Nanobody design against a DjlA N-terminal domain protein

The target is the co-chaperone DjlA N-terminal domain-containing protein from a Planctomycetaceae bacterium.

Target sequence: MDKQQTVDYLVNIYAVIAADGEVERSETRVFEVIAREIGAGFFERKKAIEAYKESQATATLTGRWSEKVRNLEDMLFAAYCSGSLAPDEKEIIVTQARVLGIEKEQLTVIKTEAKQRFDALR

Starting nanobody, numbered sequentially: QVQLQESGGGSVQAGGSLKLSCAASGRTVSSLYLGWFRQAPGQDREFVATITKRGGTIYADSVKGRFTISRDNAKNTGYLQMNSLKPEDTAVYYCAADEKRPWLLPGEVDYWGQGTQVTVSS

Predicted complex (target, then binder):
């Protein structure tokens, strides 16, 4: 991913963790773990948070289909880590899946993998 | 060390079918996330399909409904059934495997096969 794609990726993660308004320290740690996994530096992380605060919306992620699927898995993982899949988080994720052309059966597979990843932490 | 060997590529006319095989050694395929990527000349490797350790399947939009990924644990082999082939499906097809994540970015793939050519003529 280039730098702008990396920023857009992180906007979508932050949108999930910020859905209830306030971002807890544990949610910030999840954001930073995901950012490191995709190779995002401090600039990309800061820019993503600023972009979300201005728009209050998810970004349209361009790029490879596998990157879009991974973005959805990371969004679901972040939602599970924030305590539960709250209605606001679920709406963000379902809307993003629709924008990306990911159908319900495929989203269920992605959700199962994110839940397994979260359960392995406990 | 996991090794992956593709087979079953070849030339077919549009509308035809091919079944690709990916024989694995070193690890059981049930302990891996398996996937297929393809690369046309002058293009990056493109995600085609993946099968999770739990048997969930994800397909790129361009192949959904035409391609089916599967595996046979007894033969330690993954498969890609390709139906209703189009000239646009012409590429080298790579089997890919990962131990940790099913939505592989190309730089994160643990193991690649050597590739098998699929050519679809009009």

All structures and binding effects here are a prediction model's presumably reasonable guesses, not measurements.

Problem: What is the expected affinity change for Y33K+I58L, in CDR1 and CDR2?

Solution: A decrease. In the starting design, our baseline, binder Tyr33 hydrogen-bonds to target Glu113, and binder Ile58 rests against target Trp65, Gln106, Val109 and Ile110. The mutant has no dependable docking arrangement, and either substitution could be responsible.

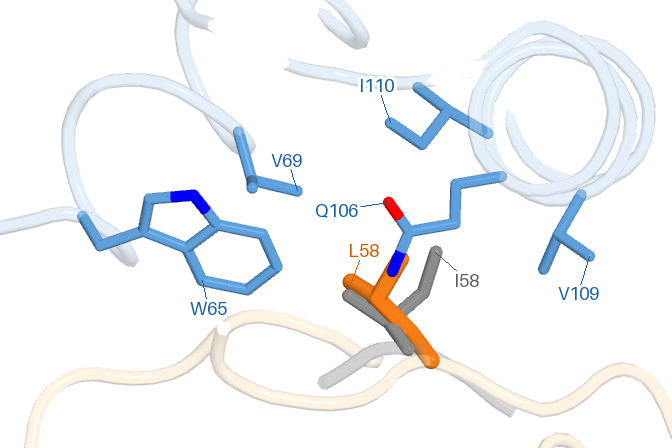
I58L beside target Trp65, Val69, Gln106, Val109 and Ile110, with the old side chain gray, the new one orange and target residues blue. Throughout, dashed lines are the polar contacts of just the one model drawn; the text goes by what most predictions agree on, which may be fewer bonds.

Problem: Is Y33R predicted to help binding, hinder it, or neither?

Solution: Hinder it greatly. Arginine might seem a natural replacement for tyrosine opposite the target's acidic Glu113, yet no reliable complex emerges. Complementary charge is apparently not enough here.

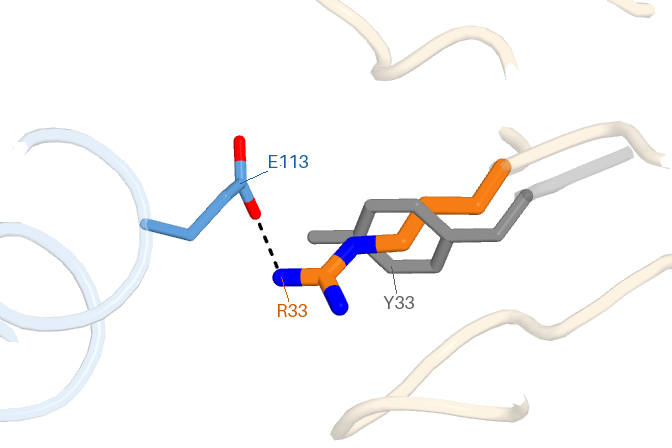
Y33R beside target Glu113.

Problem: What does Y33F+R101G do to the modelled strength of the complex?

Solution: Weakens it sharply. Phenylalanine lacks the hydroxyl for bonding to target Glu113. Glycine removes CDR3's Arg101 side chain, which forms salt bridges with target Glu37, Glu73 and Asp74, despite lying near the target's positive Arg70 and Arg117. The mutant's placement is uncertain, and the two effects cannot be separated.

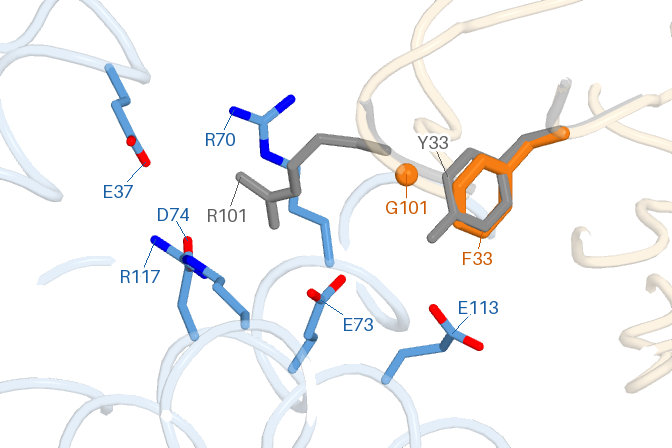
Y33F+R101G with target Glu37, Glu73, Asp74 and Glu113.

Problem: What affinity change is expected for Y33R+R101S?

Solution: A large decrease. Serine is short and uncharged, so it cannot reproduce binder Arg101's salt bridges, and no convincing complex forms. Since Y33R alone is already very damaging, this says little about serine.

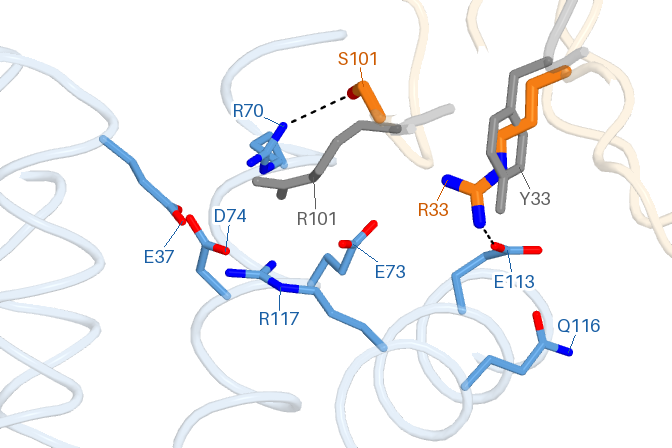
Y33R+R101S with target Glu37, Glu73, Asp74 and Glu113.

Problem: What is the predicted verdict on Y33D+R54Y: help, hindrance, or neither?

Solution: A major hindrance. Binder Arg54, in CDR2, pairs with target Glu113 and touches Gln116. The mutant removes that positive charge and puts a negative one at binder position 33. Repulsion from Glu113 is plausible, though the docking is too uncertain to show it.

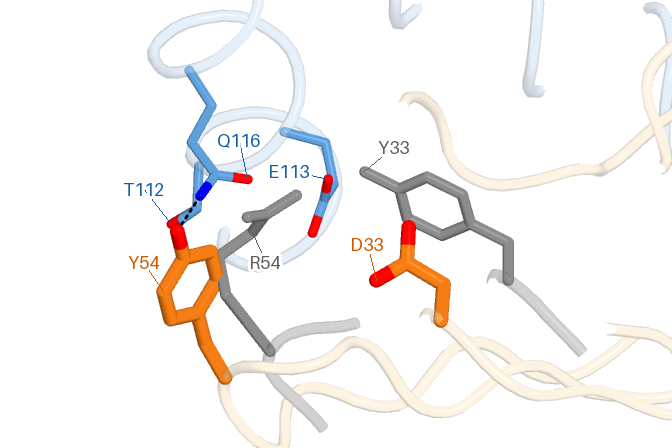
Y33D+R54Y with target Thr112, Glu113 and Gln116.

Problem: How does Y33R+R101I affect the computed strength of the complex?

Solution: It weakens it greatly. Isoleucine offers no charge to the acidic target residues around binder Arg101, and the mutant finds no trustworthy position. Again Y33R could account for the loss, so the starting design remains the baseline.

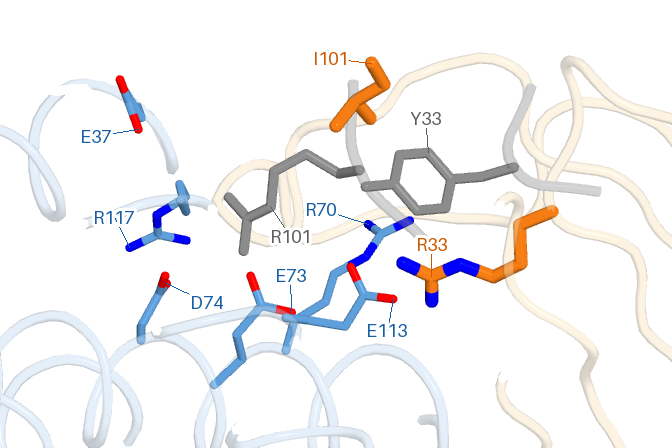
Y33R+R101I with target Glu37, Glu73, Asp74 and Glu113.

Problem: What is the expected affinity change for T52V+W103F, in CDR2 and CDR3?

Solution: An increase, making this the baseline. Binder Val52 gives up threonine's hydrogen bond to target Glu113 but keeps touching it and adds Val109, a suitably nonpolar partner. Binder Trp103 lies against target Val69, Arg70, Glu73, Val109, Ile110 and Glu113, hydrogen-bonding to Glu73, whereas Phe103 only grazes Arg70.

Elsewhere, the backbone of binder Arg45 bonds to target Arg64, replacing binder Asp44's salt bridge, and framework Ala60 and Asp61 meet target Trp65. Binder Arg54 loses its contacts. The gain may come from this resettling, but neither substitution can be credited alone.

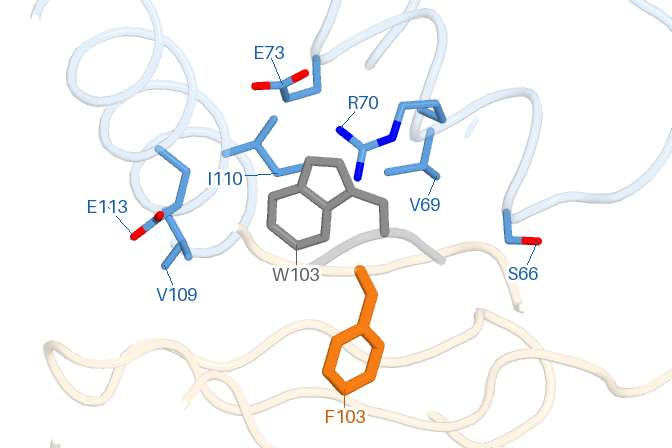
W103F with target Val69, Arg70, Glu73, Val109, Ile110 and Glu113.

Problem: Is Y59H, in CDR2, a predicted help, a hindrance, or neither?

Solution: A help, and it is carried forward. Both tyrosine and histidine make a backbone hydrogen bond with target Gln106, so the contacts do not explain the gain.

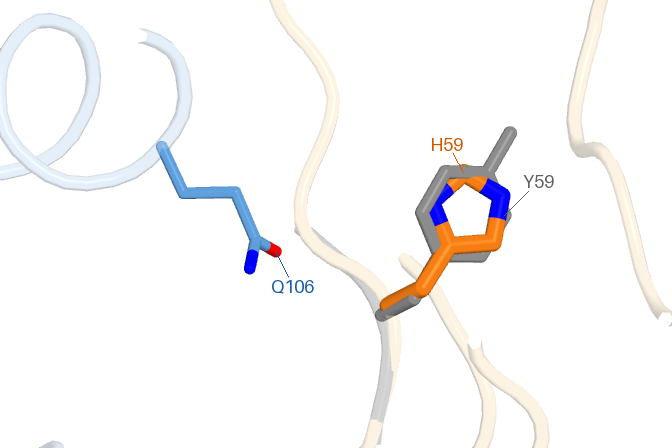
Y59H beside target Gln106.

Problem: What does E108L, in CDR3, do to the predicted strength of the complex?

Solution: Weakens it severely. Binder Glu108 forms a salt bridge with target Arg70, while leucine merely brushes target Glu37. Binder Ile58 gains contact with target Trp65, but binder Tyr33 and Leu104 stop resting against Glu113 and Arg70, respectively. The charge pair probably helps hold CDR3 in place.

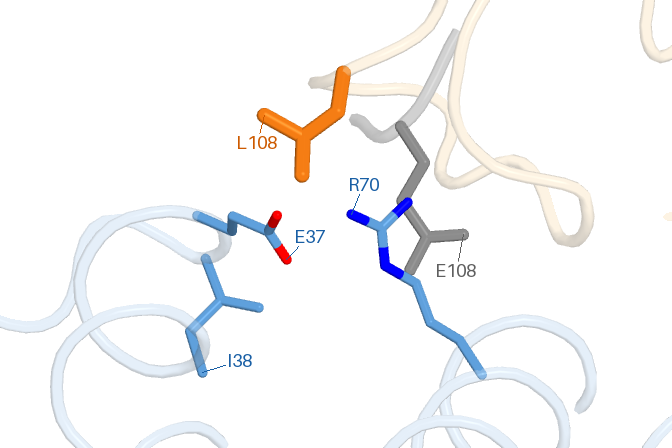
E108L with target Glu37, Ile38 and Arg70.

Problem: What affinity change is expected for Y33S+L104Y?

Solution: None to speak of, so the baseline stays. Binder Ser33 has no lasting contact, giving up tyrosine's hold on target Glu113. In CDR3, Tyr104 keeps leucine's contacts with target Val69 and Arg70 and adds hydrogen bonds to Glu73 and, through backbone, Ser66. Gain and loss may cancel, but neither is tested alone. Tyr33 is evidently replaceable in this setting.

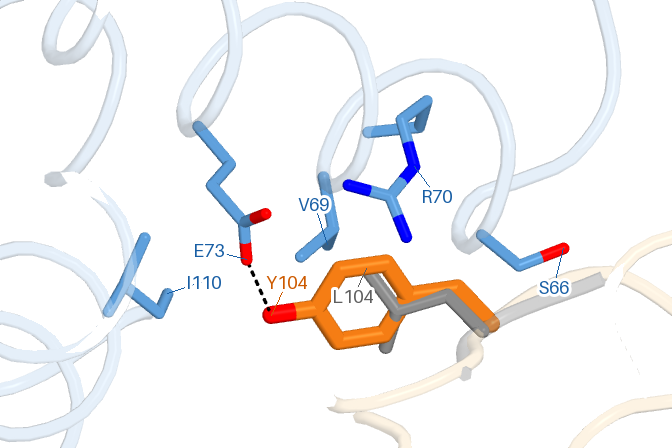
L104Y with target Ser66, Val69, Arg70 and Glu73.

Problem: Should L105S, in CDR3, be expected to help, hinder, or do neither?

Solution: Hinder, and badly. Binder Leu105 covers target Ser66, Glu67 and Arg70, and with serine no credible docking remains. A small polar side chain probably cannot replace leucine's nonpolar bulk against this helix.

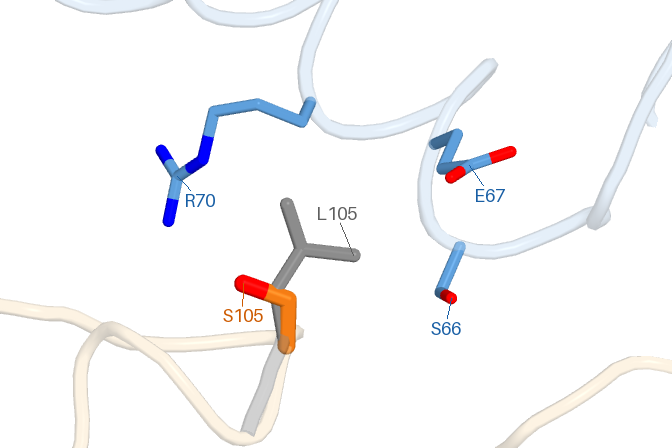
L105S with target Ser66, Glu67 and Arg70.

Problem: What does G56N, in CDR2, do to the modelled strength of the complex?

Solution: Weakens it greatly. Binder Gly56 only skims target Val109. Asparagine presses against it, while binder Lys64 loses its hydrogen bond to the backbone of target Gly101. A polar side chain in this tight, nonpolar spot may nudge the binder out of position.

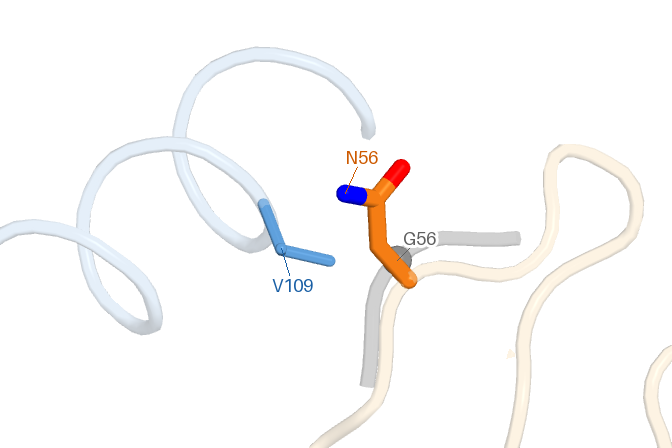
G56N beside target Val109.

Problem: What is the expected affinity change for R101W?

Solution: A large decrease. In this baseline, binder Arg101 pairs with target Glu73 while lying near Arg70 and Arg117. Tryptophan removes the like-charge repulsion, yet the complex becomes unreliable. The lost salt bridge or the rigid, bulky ring may be to blame.

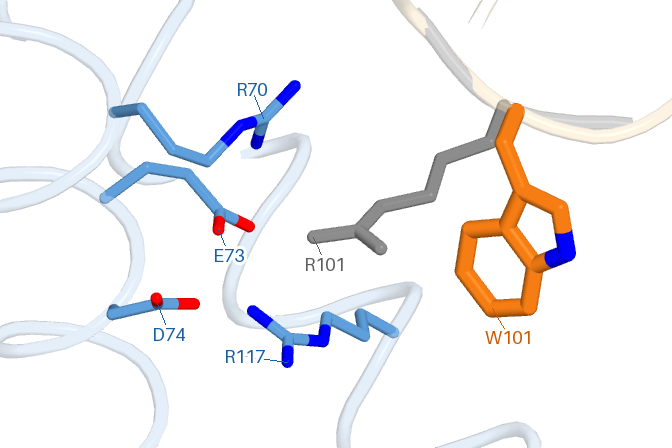
R101W with target Arg70, Glu73, Asp74 and Arg117.

Problem: What is the predicted verdict on P102L, in CDR3: help, hindrance, or neither?

Solution: A help, giving a new baseline. Like proline, binder Leu102 makes a backbone hydrogen bond with target Arg70 and lies against Glu113. Binder Ile58 also gains contact with target Trp65. Releasing proline's backbone constraint may improve the fit, though the unchanged local contacts leave the cause open.

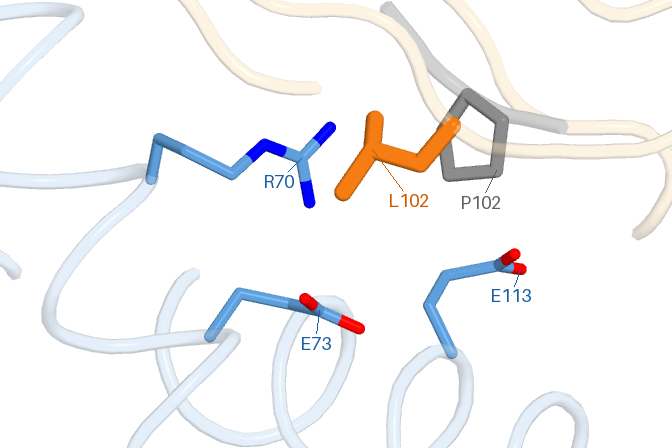
P102L with target Arg70, Glu73 and Glu113.

Problem: How does R101N+L105M affect the computed strength of the complex?

Solution: It weakens it sharply. The binder docks differently: position 101 moves from target Arg117 to Ser66, and position 105 leaves target Ser66, Glu67 and Arg70 for Trp65. Either substitution could drive the shift. Baseline Arg101 no longer has a salt bridge, so its shape may matter as well as its charge.

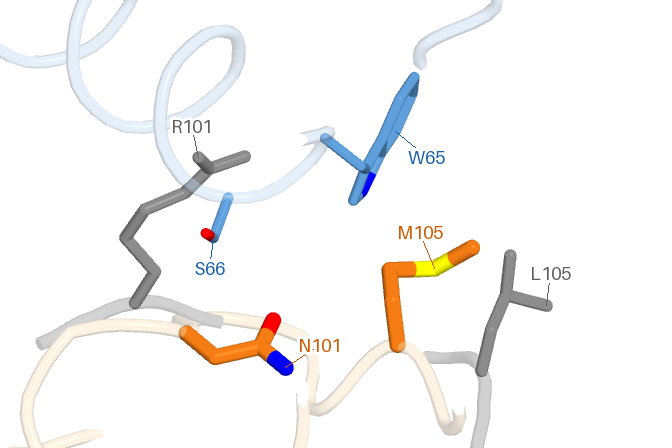
R101N+L105M with target Trp65 and Ser66.

The best design overall is T52V+Y59H+P102L+W103F, predicted to bind far better than the start, with a confidently modelled interface.

Final sequence: QVQLQESGGGSVQAGGSLKLSCAASGRTVSSLYLGWFRQAPGQDREFVATIVKRGGTIHADSVKGRFTISRDNAKNTGYLQMNSLKPEDTAVYYCAADEKRLFLLPGEVDYWGQGTQVTVSS

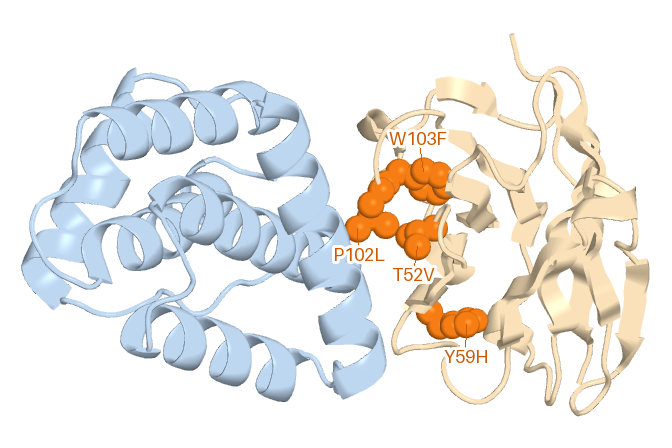
The final complex, with the target pale blue, the binder pale orange and the changed side chains as orange spheres.

The predictions favor a binder that covers the target's helical face around Trp65, Arg70, Val109 and Glu113. On the binder, that means nonpolar Phe47, Val52 and Ile58 over the patch formed by target Trp65, Val109 and Ile110, with glycine leaving room at 56. In CDR3, they favor Leu102 against target Glu113, Leu104 and Leu105 along the Arg70 helix, acidic Glu108 paired with Arg70, and arginine kept at 101. Phe103 is favored over tryptophan, though tested only together with Val52.

Polar contacts complete the interface: binder Tyr33 to target Glu113, His59 to Gln106, Arg45 to Arg64, and Lys64 to Gly101 and Glu103. On the binder, the predictions argue against charged residues at 33 (shown in isolation only for arginine), asparagine at 56, tryptophan at 101, serine at 105, and trading the acid at 108 for leucine.